Nanobody binding to a FeoA domain protein from Candidatus Methanollivieraceae

An aspartate on a β-strand, flanked by a valine and a methionine, places a negative charge amid the nonpolar side chains of this FeoA domain's binding site. Further strands, a proline-containing loop and nearby helices complete the surface. All structures and outcomes here are computed: effects on binding are inferred from models of the complex, not measured.

Target sequence: MTSLNDVEPETTMIVDRIEGDIVIKANLNMVGIFEGVELTVVDTMAPPSKRELYVTTKIGEELVTIGRGLAGKILVS

Starting nanobody: QVQLQESGGGLVQPGGSLRLSCAASGSTDGILYMGWYRQDPGKGRELVALINVYGRTYYAGSVKGRFTISRDNAKNTVYLEMSSLKPEDTAVYYCNAIVAYNSDLAKRFWGQGTQVTVSS

The predicted pose of the binder on its target:
């Protein structure tokens, strides 16, 4: 079990646990991330004008992008 | 905020080609992805293609090999080159931008849509 932030691109994982309060879990559930979901890491990048990193995953045929802070609360295996 | 303007839709015969354009304006410095979704009446929007700010592309399986997304960073504009069009490609095509909002979240912005109709 590892943080989503440590997963190599093009690797498919299953969400084991989401750390954090009800608001964090609700925000992730709204974008399709919850325990048992299969996702594939696509890329991690920042906009050219900013330093903050965002992780993009593929869930089914949809791409879901979240900040690295939130991605770090997602534990996968 | 980001505003998106689509153009290039229309009526075309099966096997034909169209080129869609989407220009972004406003606070564009946080853009991570731009691209296209499409929607049939009474259904949800489905991903067609996305391109990230560094040029990496993503396509739905149903359009891979027929559609090509590209971008012009200087103009904050993306293009969808559609070829070998089929009646099943008939839909309203929506430009989409995914924009950094805060350290945890990105926001989606949508254009008003452009109709593509493939009919003999």
């Amino acid at each position: 079990m590892t943080s989503l932030n440590d997963v190599e691109p093009e690797t498919t994982m299953i969400v084991d646990r989401i750390e954090g309060d009800i608001v964090i879990k609700a925000n992730l559930n709204m974008v399709g991330i919850f325990e048992g979901v299969e996702l594939t890491v696509v890329d991690t990048m920042a906009p050219p004008s900013k330093r903050e990193l965002y992780v993009t995953t593929k869930i089914g045929e949809e791409l879901v992008t979240i900040g690295r802070g939130l991605a770090g609360k997602i534990l996968v295996s | 905020q980001v505003q998106l303007q689509e153009s290039g839709g229309g009526l075309v015969q099966p096997g034909g080609s169209l080129r869609l354009s989407c220009a972004a304006s406003g606070s564009t410095d946080g853009i991570l992805y731009m691209g296209w979704y499409r929607q049939d009446p009474g259904k949800g929007r489905e991903l067609v293609a996305l391109i990230n700010v560094y040029g990496r592309t993503y396509y739905a399986g149903s359009v891979k090999g027929r559609f090509t997304i590209s971008r012009d960073n200087a103009k904050n504009t993306v293009y969808l080159e559609m070829s070998s069009l089929k009646p099943e490609d008939t839909a309203v095509y929506y430009c989409n931008a995914i924009v950094a909002y805060n350290s945890d979240l990105a926001k989606r912005f949508w254009g008003q849509g452009t109709q593509v109709t493939v009919s003999s």

Residues are numbered sequentially along each chain, without an antibody numbering scheme. In the starting model, binder Tyr33, Asn52 and Tyr58 hydrogen-bond to that aspartate, target Asp43, while CDR3 runs along the target's strands. Each round edits the baseline, the best design up to that point.

Round 1. Leu105Phe alters a CDR3 residue that only grazes target Asn27, Tyr54, Gly67 and Leu70. The variant ranks better and becomes the baseline. Phe105 rests against target Asn27, Leu28, Ile66 and Leu70. The broad ring probably fills a largely nonpolar patch by the helices that leucine covers less well.

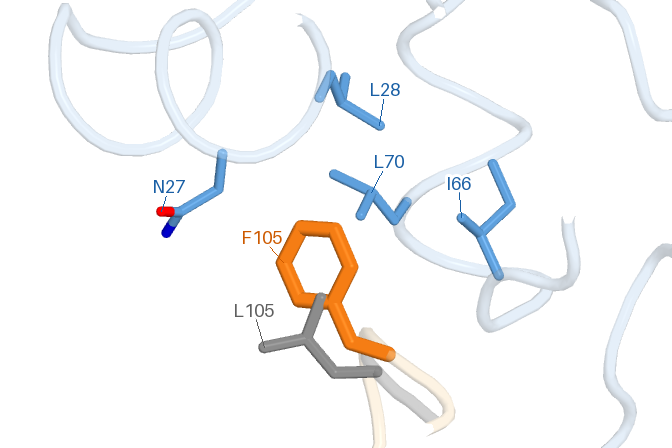
Leu105Phe near target Asn27, Leu28, Ile66 and Leu70, with the old side chain gray, the new one orange and target residues blue. Each close-up shows one of several predicted models, with close polar atoms joined by dashes; a bond that most other predictions lack is treated as absent in the text.

Round 2. Tyr33Lys/Asn102Thr/Arg108Lys spans CDR1 and CDR3. Tyr33 hydrogen-bonds to target Asp43 and Thr56 and lies against Met45 and Thr56. The Asn102 backbone bonds to target Tyr54, and Arg108 bonds to the target Leu63 backbone. Predicted binding is essentially unchanged, and the baseline stays. Lys33 and Lys108 form salt bridges with target Asp43 and Glu62 respectively, and Thr102 keeps the backbone bond. Binder Leu47 gains contacts, but binder Tyr58 loses its bond to Asp43, so gains and losses may cancel.

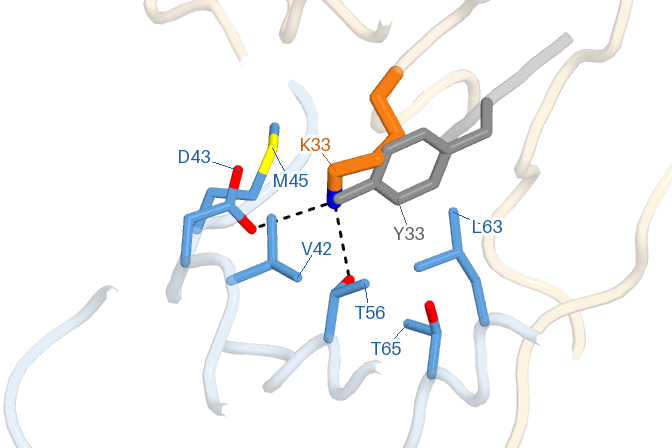
Tyr33Lys with target Val42, Asp43, Met45, Thr56, Leu63 and Thr65.

Round 3. Tyr33His puts a smaller ring in place of the tyrosine that contacts target Asp43, Met45 and Thr56. This design ranks worse and is dropped. His33 still touches Met45 and bonds to Thr56, but neither it nor binder Tyr58 bonds to Asp43. Histidine may be too short to support the hydrogen-bond network around the aspartate.

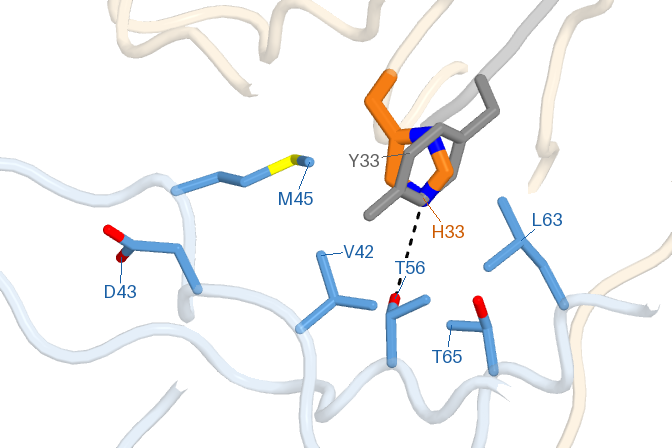
Tyr33His with target Val42, Asp43, Met45, Thr56, Leu63 and Thr65.

Round 4. Tyr33Lys, now alone, replaces the same tyrosine at target Asp43, Met45 and Thr56. Predicted binding is sharply reduced, and the edit is discarded. The complex cannot be modelled reliably, leaving no contacts to interpret. A flexible lysine seems an undependable substitute for the ring, though why it is tolerated alongside the other edits of round 2 is unclear.

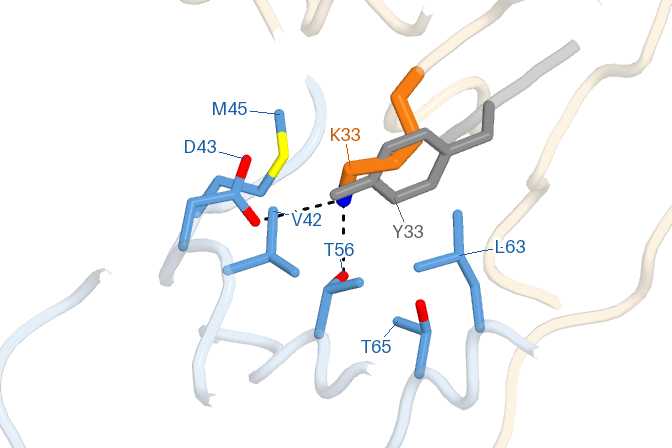
Tyr33Lys as a single edit, with target Val42, Asp43, Met45, Thr56, Leu63 and Thr65.

Round 5. Arg108His changes the CDR3 residue that, in the baseline, only hydrogen-bonds to the target Leu63 backbone. Predicted binding is improved, and the edit is carried forward. His108 keeps that bond and also lies against Leu63. Binder framework residue Leu47 now touches target Lys58 and Leu63 and bonds through its backbone to Glu61. The compact ring may let this edge of the interface settle more closely.

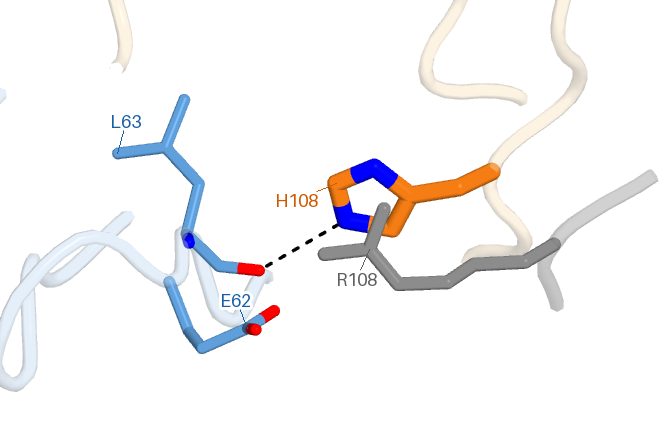
Arg108His beside target Glu62 and Leu63.

Round 6. Gly30Ser/Tyr54Arg/Ala106Gly edits each CDR. Gly30 lightly brushes target Lys50, and Ala106 sits against target Thr65. Binder Tyr54 covers target Met45, Ala46 and Pro48 and bonds to the Ala46 backbone. The combination ranks better and is adopted as the baseline. Ser30 hydrogen-bonds to target Ser49, and binder Asp29 and Leu32 gain contacts with the same loop. Gly106 pairs backbone to backbone with Thr65, while Arg54 retains only Met45. The new bonds plausibly outweigh the lost packing, but no single edit can be credited.

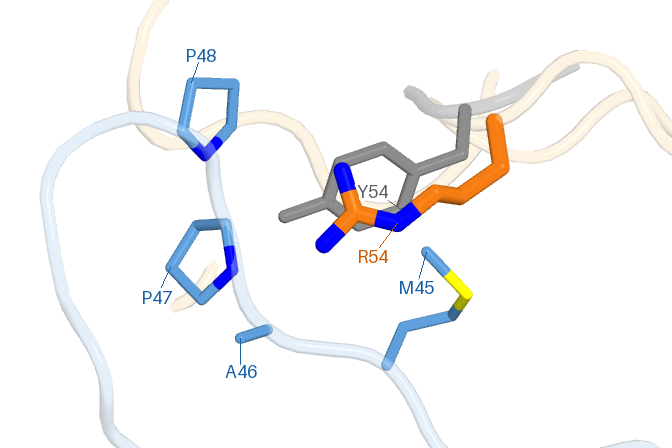
Tyr54Arg with target Met45, Ala46, Pro47 and Pro48.

Round 7. Tyr58Arg replaces a CDR2 ring that lies on target Val42 and bonds to Asp43. The ranking hardly moves, so tyrosine is retained. Arg58 keeps the Val42 contact and trades the Asp43 bond for a salt bridge with target Glu10, apparently an even exchange.

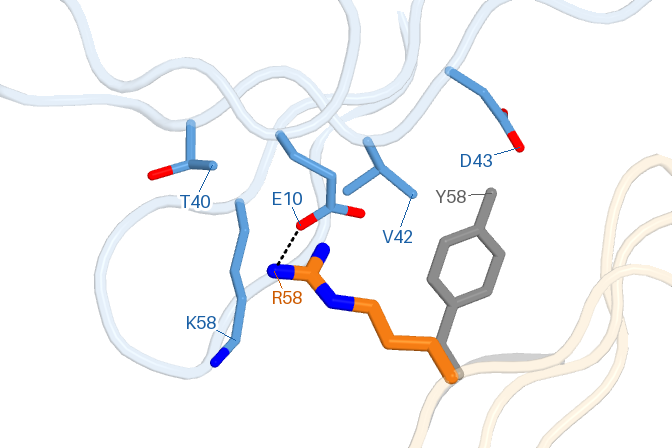
Tyr58Arg among target Glu10, Thr40, Val42, Asp43 and Lys58.

Round 8. Gly106Asp adds a side chain where the CDR3 backbone pairs with target Thr65. The variant ranks far worse and is rejected. Asp106 preserves the pairing and adds contacts with Thr65, but binder Leu32, Tyr33 and Ile98 lose packing on target Ala46, Asp43 and Leu63 respectively. A carboxylate so close to the strand may be costly to bury and may shift the nanobody.

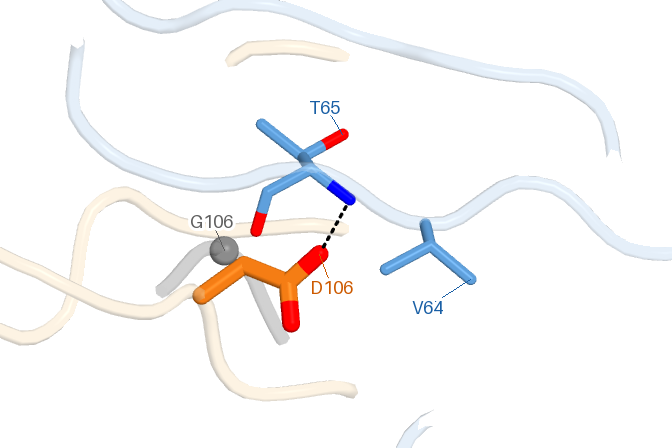
Gly106Asp next to target Val64 and Thr65.

Round 9. Ser103Pro affects a CDR3 residue in marginal contact with target Glu52, Tyr54 and Gly67. Predicted binding is about the same, and the edit is not kept. Pro103 likewise only skims Tyr54 and Gly67, suggesting that neither side chain contributes much.

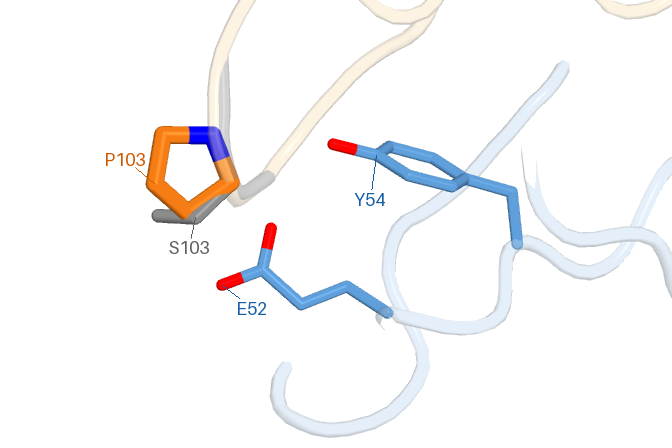
Ser103Pro near target Glu52 and Tyr54.

Round 10. Asn52Ser shortens a CDR2 residue that bonds to target Asp43 and touches Met45. The design ranks level with the baseline, which stands. Ser52 keeps the Met45 contact, but both it and binder Tyr33 lack the bond to Asp43. Binder Arg56 forms a salt bridge with that aspartate, which may compensate.

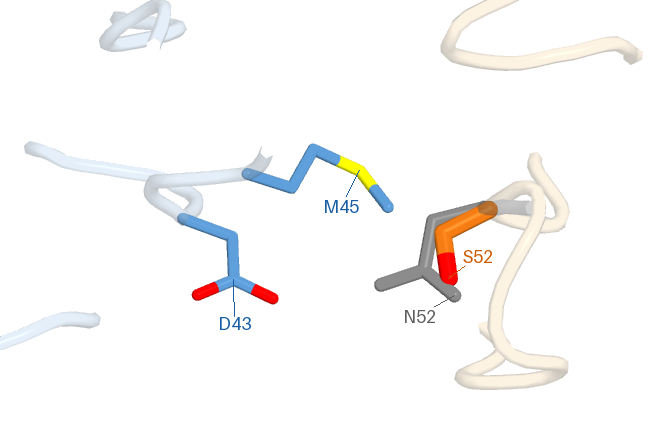
Asn52Ser with target Asp43 and Met45.

Round 11. Ser30Gly/Asn102Ser/Phe105Leu includes two reversions. Ser30 bonds to target Ser49, the Asn102 backbone bonds to target Tyr54, and Phe105 covers target Asn27, Leu28, Val31 and Leu70. Predicted binding is greatly reduced, and the set is discarded. Gly30 loses its bond, and binder Asp29 loses its backbone pairing with Ser49. The Tyr54 bond passes to binder Ser103, and Leu105 touches Val31, Ile66 and Leu70 but gives up Asn27 and Leu28. Round 1 suggests that losing the ring contributes, although the shares cannot be separated.

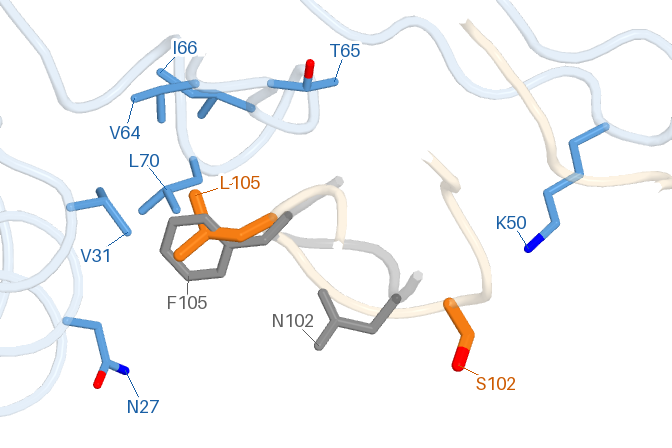
Phe105Leu and Asn102Ser with target Asn27, Val31, Lys50, Val64, Thr65, Ile66 and Leu70.

Round 12. Tyr101Asp changes a CDR3 residue with no consistent target contact. It ranks worse, and the baseline is kept. Asp101 only grazes target Lys50 and Tyr54, forming no salt bridge, and the backbone bond to Tyr54 moves from binder Asn102 to Ser103. The tyrosine may therefore help shape the loop.

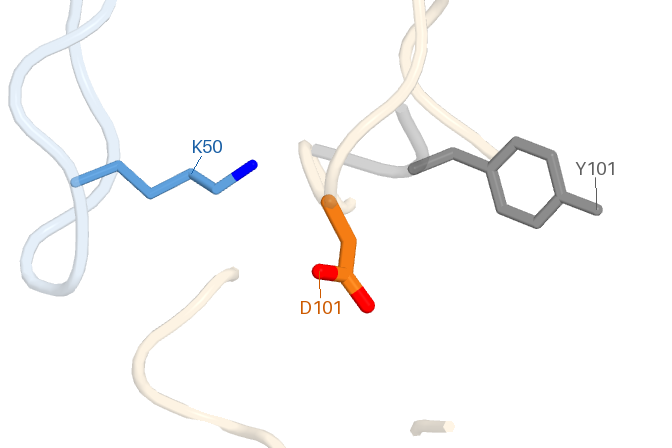
Tyr101Asp near target Lys50.

Round 13. Asp29Trp/Ile98Leu/His108Lys alters CDR1 and CDR3. Asp29 lies against target Ser49 and bonds to it through the backbone. Ile98 touches target Leu63 and Thr65, and His108 both touches Leu63 and bonds to its backbone. The result ranks far worse and is set aside. All these contacts persist, and Lys108 even adds a salt bridge with target Glu62, so the contacts do not explain the drop.

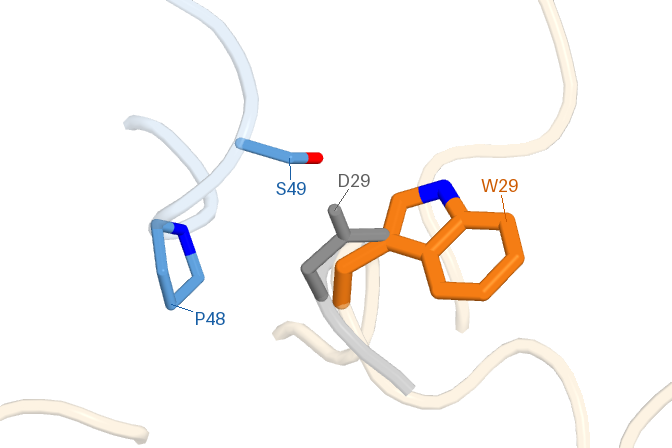
Asp29Trp beside target Pro48 and Ser49.

Round 14. Tyr33His/Ser103Pro/His108Gln replaces the tyrosine at target Asp43 and Thr56, the serine skimming Glu52, Tyr54 and Gly67, and the histidine on Leu63. Predicted binding is reduced, and none of the edits is kept. His33 touches Asp43, Met45 and Thr56 and bonds to Thr56, but it and binder Tyr58 again lack bonds to Asp43, although binder Arg56 gains a salt bridge there. Gln108 keeps the backbone bond without the Leu63 packing, and Pro103 remains peripheral. Round 3 makes His33 a likely contributor.

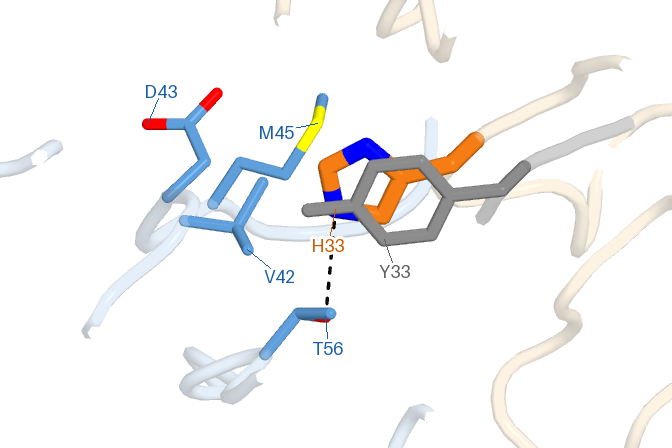
Tyr33His with target Val42, Asp43, Met45 and Thr56.

Round 15. Leu32Tyr/Asn52His/Ser103Phe introduces a ring in each CDR. Leu32 nestles against target Met45, Ala46, Pro47 and Tyr54, Asn52 contacts target Asp43 and Met45, and Ser103 has only glancing contacts. This variant ranks much worse and is dropped. No trustworthy binding arrangement emerges. Crowding around Met45 is plausible, but the responsible edit is unknown.

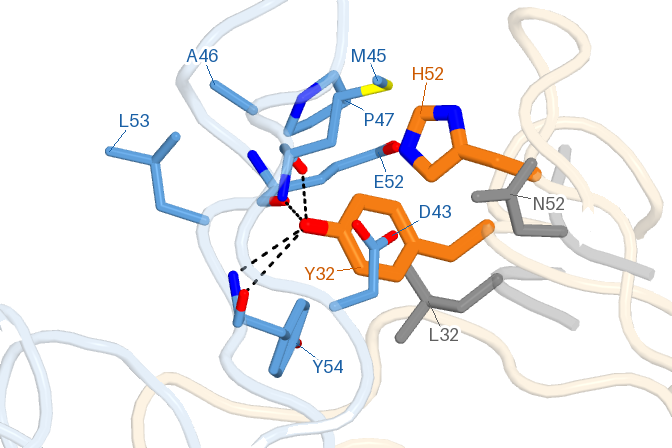
Leu32Tyr and Asn52His with target Asp43, Met45, Ala46, Pro47, Glu52, Leu53 and Tyr54.

Round 16. Asp29Asn/Ala100Thr/Asp104Phe removes two negative charges and enlarges an alanine. Asp29 holds target Ser49, Ala100 touches target Pro47 and Tyr54, and Asp104 pairs with the target Gly67 backbone and touches Leu70. The design ranks worse, leaving the baseline in place. The backbone bonds survive, and Thr100 and Phe104 gain no new partners. Asn29 loses packing on Ser49, as does binder Val53 on target Pro48. Looser contact with that loop may account for the decline.

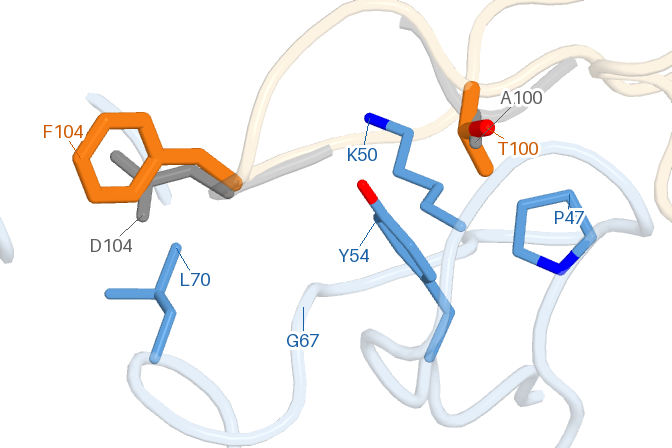
Asp104Phe and Ala100Thr with target Pro47, Lys50, Tyr54, Gly67 and Leu70.

Round 17. Phe105Met puts a flexible chain in place of the ring on target Asn27, Leu28, Val31 and Leu70. Predicted binding is reduced, so phenylalanine stays. Met105 brushes these and neighboring residues without settling firmly on any. Taken with the leucine results, this suggests that the patch needs a broad, rigid shape as well as nonpolar character.

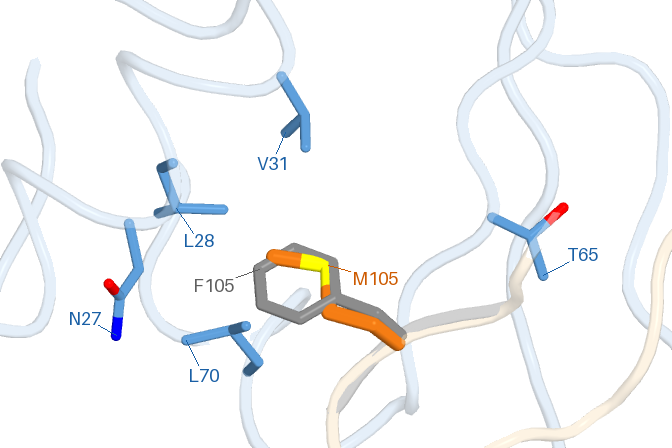
Phe105Met with target Asn27, Leu28, Val31, Thr65 and Leu70.

The best design overall is that of round 6, carrying Gly30Ser/Tyr54Arg/Leu105Phe/Ala106Gly/Arg108His. It ranks far better than the starting nanobody, and its interface is predicted with confidence.

Final nanobody: QVQLQESGGGLVQPGGSLRLSCAASGSTDSILYMGWYRQDPGKGRELVALINVRGRTYYAGSVKGRFTISRDNAKNTVYLEMSSLKPEDTAVYYCNAIVAYNSDFGKHFWGQGTQVTVSS

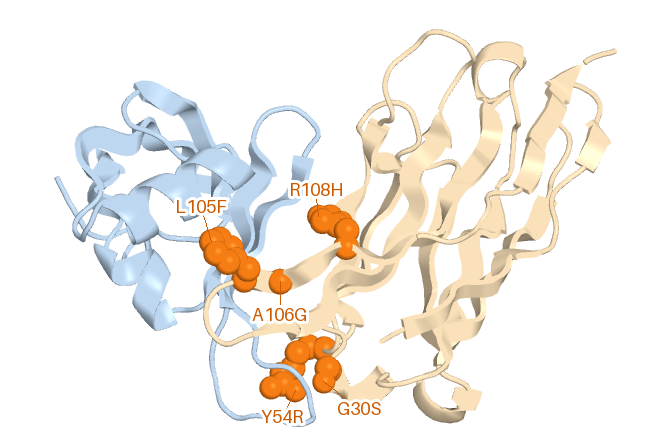
The final complex, with the target pale blue, the binder pale orange and side chains that differ from the start as orange spheres.

Against this target, the predictions favor phenylalanine at binder position 105 on the patch around target Leu28, Val31 and Leu70, histidine at 108 against target Leu63, and tyrosine at 33 beside target Asp43. The other partners of Asp43 are more exchangeable, with serine tolerated at binder position 52 and arginine at 58. The favored design also pairs binder Asp104 and Gly106 with the backbone of target Gly67 and Thr65, holds target Ser49 with binder Asp29 and Ser30, and covers target Met45 and Pro47 with binder Leu32. The models argue against aspartate at binder positions 101 and 106, histidine or a lone lysine edit at 33, leucine or methionine at 105, and adding rings at 32, 52 and 103 together. Close packing and backbone hydrogen bonds appear to suit this surface better than extra salt bridges, which accompany no gain in predicted binding.